# Minibinder variants against V-type proton ATPase subunit E

The target is V-type proton ATPase subunit E from Synergistales.

Target sequence: MSLAEIKKKIETEARTEADAILAEARAEADRIKKEAEKEIKSIEGTYGERFSSEQPEILRRRKIVASLDVNRIELGIKQQAISESFKGAVNQLAGLSKDKYLSLAEKLLLKSVESGDEAVLVSPEEKHITAEWLSGFNEKHGKKLTLGEKRIKASGGFVLKSGNIETNCTWEMLVRWIRDDLEAEVAKRLFSA

Starting minibinder: GKFFRIFRILDPEEMAIIVEAMIKSVKKLIRIVEEEQKELKKKMKKNGGDDEKSRKILEVLKEMLKVLRKILKILEVILKAIKKAM

In silico complex, binder last:
């Protein structure tokens, strides 16, 4: 496969992902709108015959319901934008250069190792955390870590296992940790200002 | 839980790597949504006008861009603060 073919494949895959994300957002917004319209029509049909003397109150209720439907759609878009941003971050971490990837892995290992002889579990697709690299880490830091036989489902990083205790240092968990802290701060600034 | 104990001790350098990944992701999303907005406007012009469905989709895309740009600004401020702590 030529470099030009690789570049075109990457561009096509990125557009395919973007199209899927936008299609899901459009479908969800349309579905929510249609459900709201159906509910409003049902409410109007129910009350049109019974409560003509209560028309001002019914109109106020319909205005409140319509406002809630709009807010619900707007909130869904905001939450989807945040969620997709963090999903993309995991992919970016998986694509880090070998040097940056392993620098992050080394620092996380040093912070998570306790006994010094833990098993390091990685995904089947892991390309950077190898037995050779781990041997170098052990020599450098005086540890006796082993590359575990059990495989994990992750885009990158590792799970450190000692007996029944597992410490999750996968890219998914790192992003989730920061997402929890940052999502609260981001939402606070988006909704209050 | 035990899974969250280590994440409370991330150094500024580690946090910067992760926040930089988030910034790259948001920038990519902005470009994708901007391109979709341009394509939809082009399609509406060829059809001799706009319809209600297309206008509502454009408003959704416009709101998503506003949100993504605000997220980008917040992440850039956070990254700047992290780099000062390094």
């Amino acid at each position: 496969m030529s470099l030009a073919e690789i570049k075109k494949k990457i561009e096509t895959e990125a557009r395919t992902e973007a199209d899927a994300i936008l299609a899901e957002a459009r479908a969800e917004a349309d579905r929510i709108k249609k459900e709201a319209e159906k509910e409003i029509k049902s409410i109007e049909g129910t009350y049109g015959e019974r409560f003509s003397s209560e028309q001002p109150e019914i109109l106020r209720r319909r205005k409140i319901v319509a406002s809630l439907d709009v807010n619900r759609i707007e909130l869904g878009i905001k939450q989807q934008a945040i969620s997709e941003s963090f999903k993309g971050a995991v992919n970016q971490l998986a694509g880090l250069s070998k040097d940056k990837y392993l620098s992050l892995a080394e620092k996380l290992l040093l912070k998570s190792v306790e006994s010094g002889d833990e098993a390091v579990l990685v995904s089947p697709e892991e390309k950077h955390i190898t037995a050779e690299w781990l041997s170098g880490f052990n020599e450098k830091h005086g540890k006796k870590l082993t590359l575990g036989e059990k495989r994990i489902k992750a885009s990158g990083g590792f799970v450190l296992k000692s007996g029944n205790i597992e410490t999750n240092c996968t890219w998914e968990m790192l992003v989730r940790w920061i997402r929890d802290d940052l999502e609260a701060e981001v939402a606070k600034r988006l909704f209050s200002a | 839980g035990k899974f969250f104990r280590i994440f409370r001790i991330l150094d500024p350098e580690e946090m910067a790597i992760i926040v930089e990944a988030m910034i790259k992701s948001v920038k990519k999303l902005i470009r994708i949504v901007e391109e979709e907005q341009k394509e939809l406007k082009k399609k509406m012009k060829k059809n001799g006008g706009d319809d209600e469905k297309s206008r509502k989709i454009l408003e959704v895309l416009k709101e998503m861009l506003k949100v993504l740009r605000k997220i980008l600004k917040i992440l850039e401020v956070i990254l700047k603060a992290i780099k000062k702590a390094m």

All structures here are computed, and every binding outcome is a prediction from a modelled interface, not a measurement.

Variant 1. K56Y+L61Q changes two residues on the binder's third helix, neither in steady contact with the target. The variant is predicted to engage the target about as strongly as the starting sequence, which remains the working design. The pose shifts, but neither new side chain finds a lasting partner, which likely explains the tie.

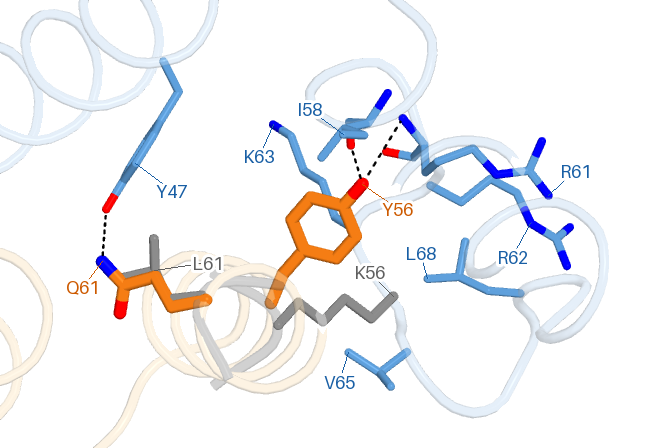
K56Y+L61Q near target R61, R62 and V65, with the old binder overlaid on the new pose, old side chains gray, new ones orange and target residues blue. These views use one predicted model apiece and draw its polar contacts as dashes; some don't hold up in repeat predictions, and the text doesn't count them.

Variant 2. I71L+I78N replaces two third-helix isoleucines: I71 rests on target I82, and I78 grazes target L182. Predicted affinity increases, and this becomes the working design. L71 only brushes target S85, and N78 still grazes L182. Binder M64 gains target Q80, while binder I17 loses target L96. These contacts do not explain the gain or single out either edit.

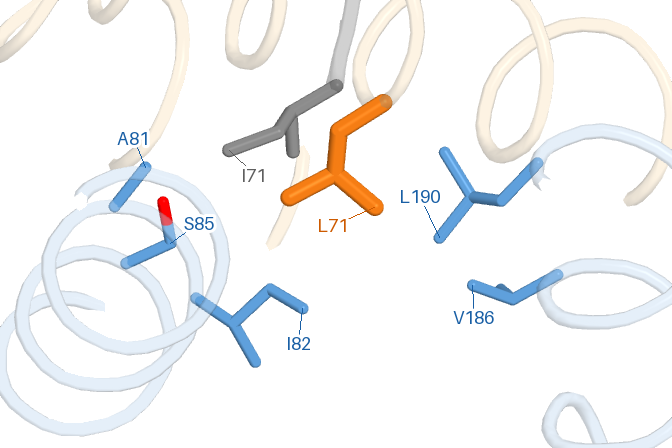
I71L among target A81, I82, S85, V186 and L190.

Variant 3. K2Q removes a charge from the binder's first helix, where K2 skims target I165. The predicted effect on binding is neutral, and the edit is dropped. Q2 has no steady partner. Salt bridges from binder R31 and E36 to target E57 and R61 also disappear, suggesting that they contribute little.

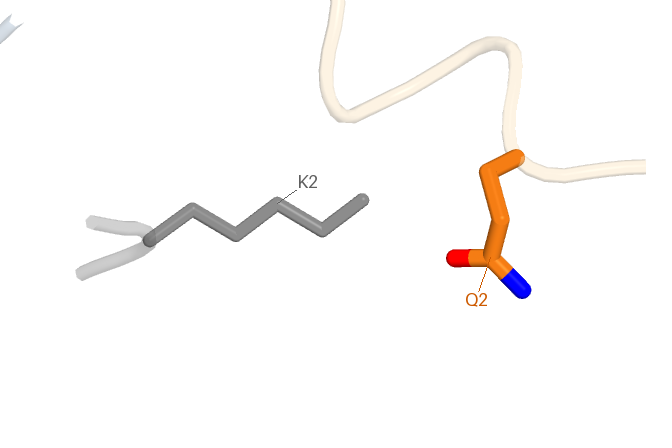
K2Q, with the old binder overlaid on the new pose and no target residue close enough to draw.

Variant 4. E13D shortens a second-helix acid that forms a salt bridge with target K107. The modelled variant associates about as readily as the working design, which stays. D13 keeps the bridge, so either side-chain length appears able to reach this lysine.

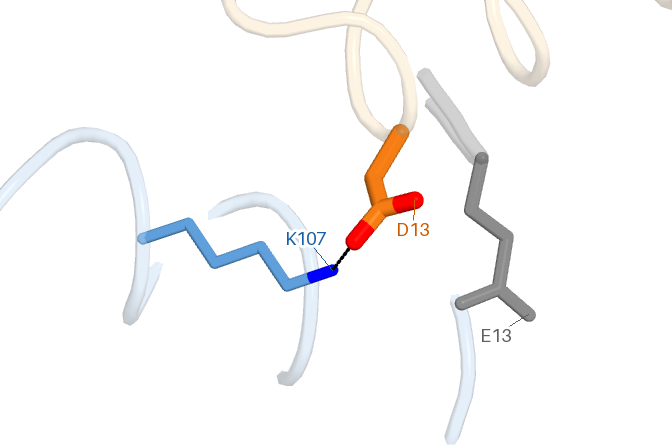
E13D beside target K107.

Variant 5. E63I replaces a third-helix glutamate lying against target I77. With this edit, predicted binding is improved, and it is carried forward. I63 contacts both I77 and target E74. A branched hydrocarbon probably suits the isoleucine better, and it removes a negative charge from the neighbourhood of E74.

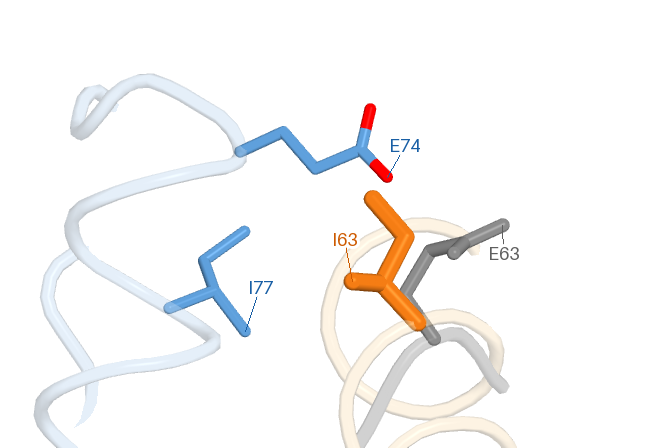
E63I beside target E74 and I77.

Variant 6. L10Y+E14D alters the binder's loop residue L10, which sits against target I178, and E14, which contacts target L104 and K107 and bridges to target K111. Predicted association seems to deteriorate sharply, and both edits are discarded. In a shifted pose, Y10 only grazes K111, and D14 bridges to K107 instead. A hydrogen bond that the working design now makes between binder N78 and target E185 is also lost. Either edit could be responsible.

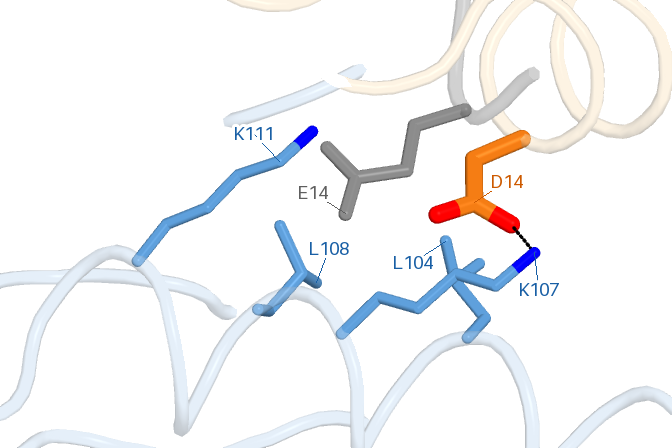
E14D near target L104, K107, L108 and K111.

Variant 7. L10H+E36L changes binder L10, against target I178, and binder E36, against target V65. The variant is predicted to engage the target far less strongly, so the working design stays. Neither new residue holds a contact, and the N78 hydrogen bond disappears. Both ring substitutions at position 10 lose I178, hinting at a preference for an aliphatic chain, though neither is tested alone.

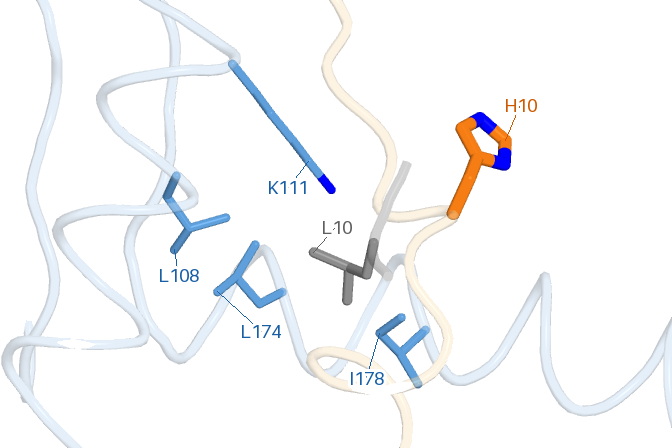
L10H near target L108, K111, L174 and I178.

Variant 8. L71R puts a charge where the binder's leucine lightly touches target S85, V186 and L190. Predicted affinity decreases steeply, and the edit is rejected. R71 only skims target I82 and E183, binder M22 loses target F86, and N78 loses its hydrogen bond. A long, charged side chain probably fits poorly in this largely nonpolar patch, however light the leucine's contacts look.

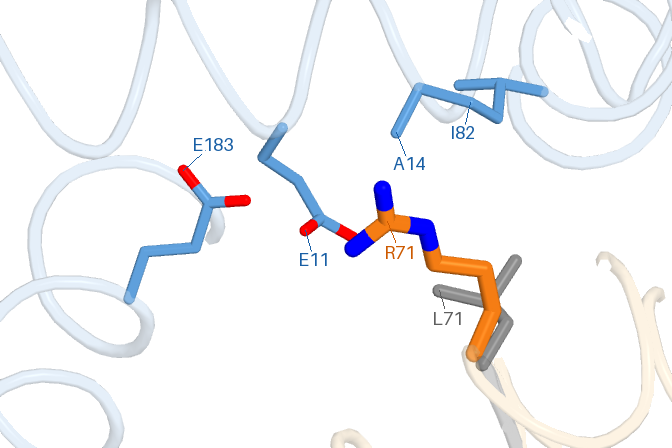
L71R near target I82 and E183, with the old binder overlaid on the new pose.

Variant 9. I9L+E14D+V60I changes binder I9, against target W177; E14, bridged to target K111; and V60, against target L68, V70 and I77. The predicted effect is negative, and none is kept. L9 makes a backbone hydrogen bond to K111 in place of the W177 contact, I60 trades V70 for target R72, and the N78 hydrogen bond is lost. D14 again switches to K107, suggesting that aspartate is too short for K111, although its share of the decline is unknown.

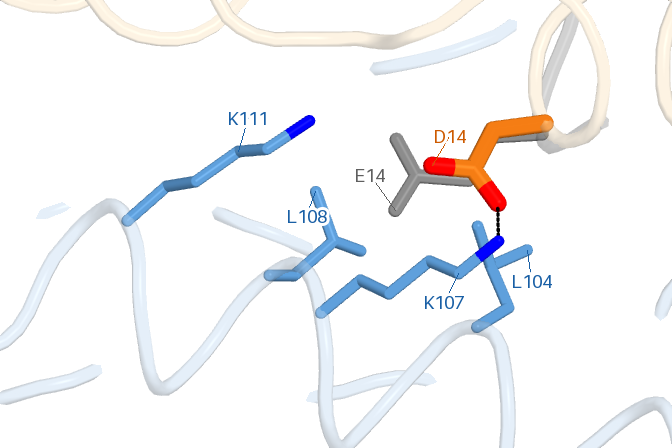
E14D with target L104, K107, L108 and K111.

Variant 10. I63A+L71H changes binder I63, against target E74 and I77, and binder L71, near target S85, V186 and L190. The modelled variant associates far less readily and is set aside. The pose moves, A63 has no steady contact, H71 settles against target I82, and N78 loses its hydrogen bond. Lost bulk at 63 and added polarity at 71 are both plausible causes.

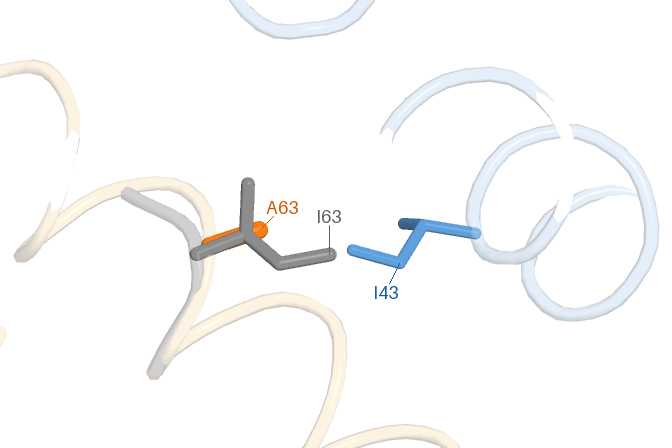
I63A with target I43, the old binder overlaid on the new pose.

Variant 11. E14R+I17F reverses the binder charge paired with target K111 and enlarges I17, which brushes target L93, L96 and L104. When these edits are introduced, predicted binding is greatly weakened, and the working design stays. The model cannot place the binder reliably, so new contacts are unknown. Repulsion from target K107 and K111, or crowding by phenylalanine, could be the cause.

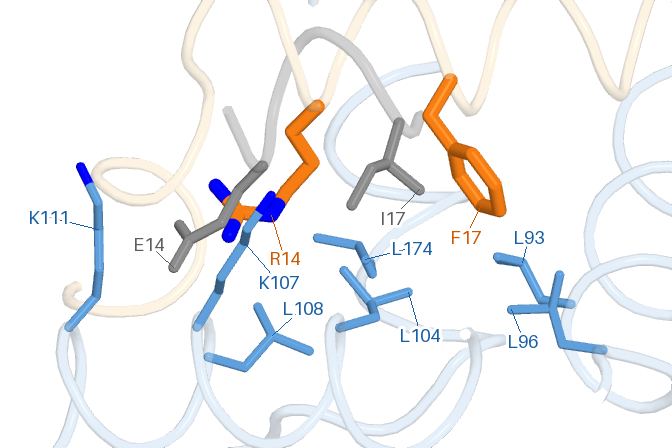
E14R+I17F with target L93, L96, L104, K107 and K111.

Variant 12. V67T adds a hydroxyl to a third-helix position touching target K78, A81 and L190. Predicted association seems to hold, and the working design is unchanged. In a shifted pose, T67 keeps K78 and A81 but loses L190. Threonine's valine-like shape probably explains the tolerance.

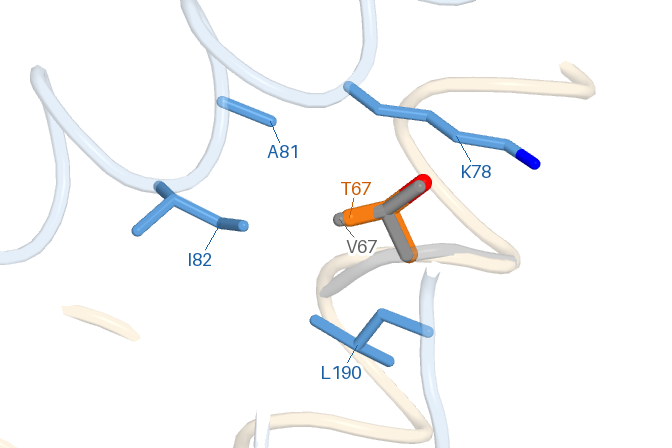
V67T among target K78, A81, I82 and L190, with the old binder overlaid on the new pose.

Variant 13. D11E+V60I enlarges binder D11, which grazes target K111, and binder V60, against target L68, V70 and I77. The variant is predicted to engage less strongly and is dropped. E11 only brushes target K107 and K111, while I60 keeps just I77. Binder E13 and E14 lose their salt bridges, and binder I74 loses target V186. The longer loop acid may disturb its neighbours' pairing, but V60I is also present in variant 9's decline.

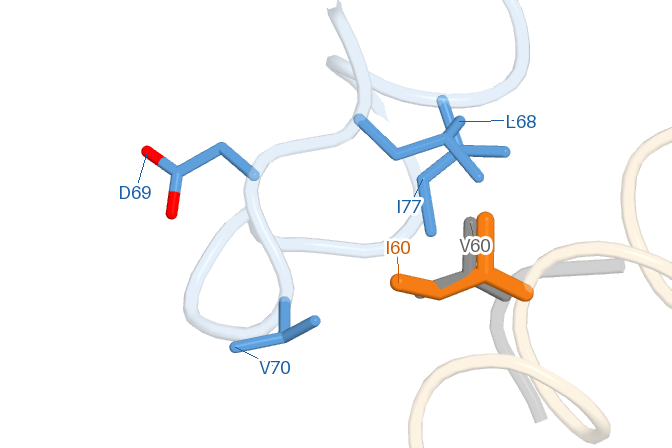
V60I near target L68, D69, V70 and I77.

Variant 14. L10M+M22L+L29N changes binder L10, against target I178; M22, against target F86, A89, V175 and I178; and L29, against target E84 and S85. Predicted affinity increases, and all three enter the working design. The pose shifts: M10 meets target W177, L22 lies against S85, F86 and A89, and N29 hydrogen-bonds to S85. Binder V67 gains target I82, while binder I74 loses target V186. An amide plausibly suits the polar serine, but no edit is isolated.

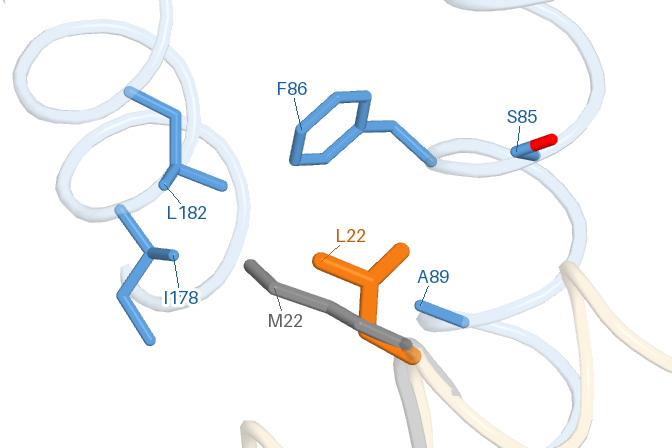
M22L among target S85, F86, A89, I178 and L182, with the old binder overlaid on the new pose.

Variant 15. R8K+K66E changes binder R8, against target W177, and binder K66, which has no steady partner. The predicted effect is neutral, and neither is retained. Neither new residue holds a contact, but binder M10 gains target I178 and binder I18 gains target L93, possibly offsetting the lost arginine contact.

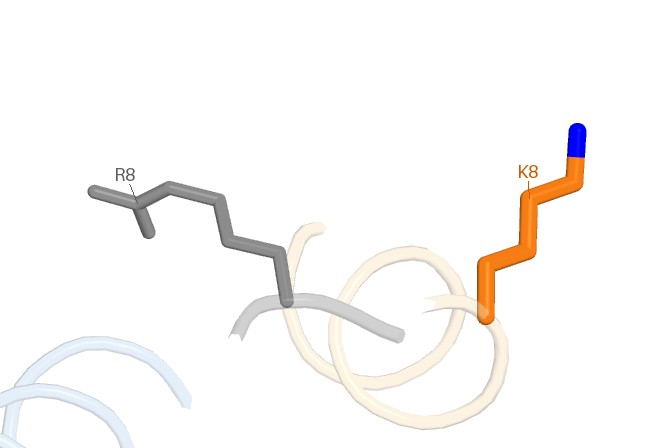
R8K, with the old binder overlaid on the new pose and no target residue within drawing range.

Variant 16. I6A+V67T changes binder I6, which skims target S112 and T167, and binder V67, now against target K78 and I82. The modelled variant associates more readily and becomes the working design. In a shifted pose, A6 meets target W177 and T67 keeps both partners. Binder M10, I18 and I74 gain target I178, L93 and V186, respectively. The small alanine may let the first helix seat more closely. V67T alone is neutral in variant 12, which points toward I6A, although that background differs.

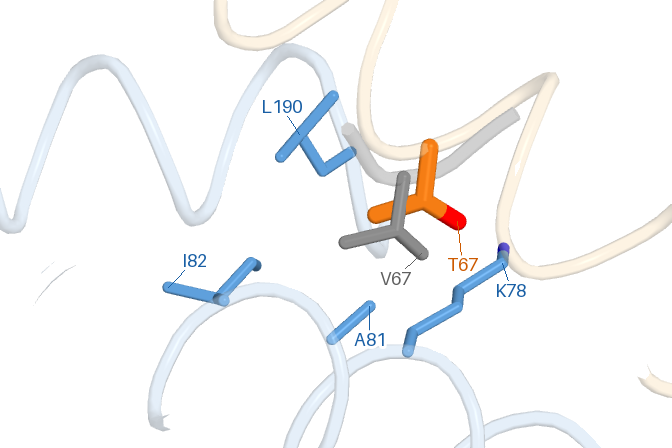
V67T beside target K78, A81, I82 and L190, with the old binder overlaid on the new pose.

Variant 17. L68F enlarges a third-helix residue resting on target A81. With this edit, predicted binding is left essentially unchanged, and the working design stays. F68 still contacts A81, and binder T67 now reaches it too, but binder N29 loses its hydrogen bond to target S85. These changes may cancel.

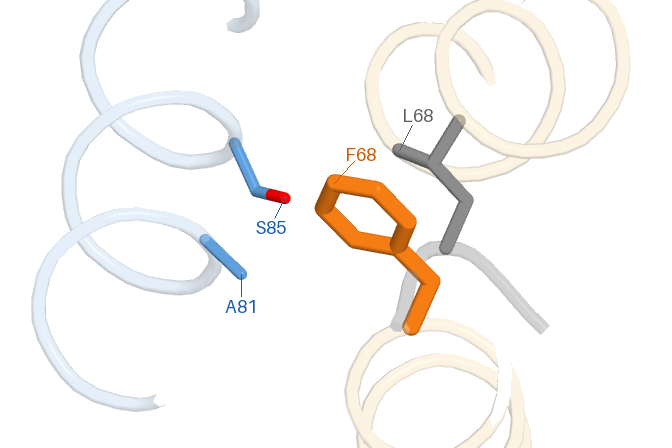
L68F beside target A81 and S85.

The best design overall is variant 16, carrying I6A+L10M+M22L+L29N+E63I+V67T+I71L+I78N. It is predicted to bind far better than the starting sequence, with a confidently modelled interface.

Final minibinder: GKFFRAFRIMDPEEMAIIVEALIKSVKKNIRIVEEEQKELKKKMKKNGGDDEKSRKILEVLKIMLKTLRKLLKILEVNLKAIKKAM

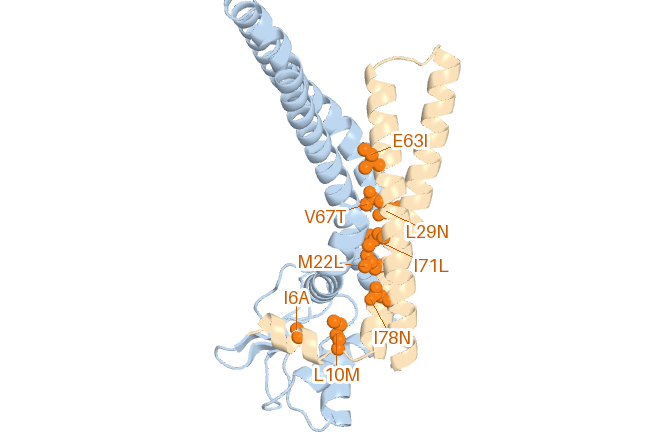
The whole final complex, with the target pale blue, the binder pale orange and side chains that differ from the start as orange spheres.

Against this target, the predictions favor nonpolar packing along its helices, flanked by matched polar groups. Binder M10, I18, A21 and L22 cover target F86, A89, L93, L174, V175 and I178, while A6 and F7 meet target W177. On the binder's third helix, V60 and I63 cover target I77, L71 meets target I82, and I74 lies against target V186. The clearest single-edit preferences are isoleucine over glutamate at 63 and leucine over arginine at 71. Position 67 accepts valine or threonine, and 68 accepts leucine or phenylalanine.

Target K107 and K111 favor acidic partners: either acid at binder position 13, and probably glutamate at 14. Binder N29 and N78 supply hydrogen bonds to target S85 and E185, and the latter is missing from several variants predicted to bind worse. The predictions argue against arginine at binder position 71. With less certainty, because these edits come only in combinations, they also disfavor rings at 10, aspartate or arginine at 14, isoleucine at 60, alanine at 63 and histidine at 71.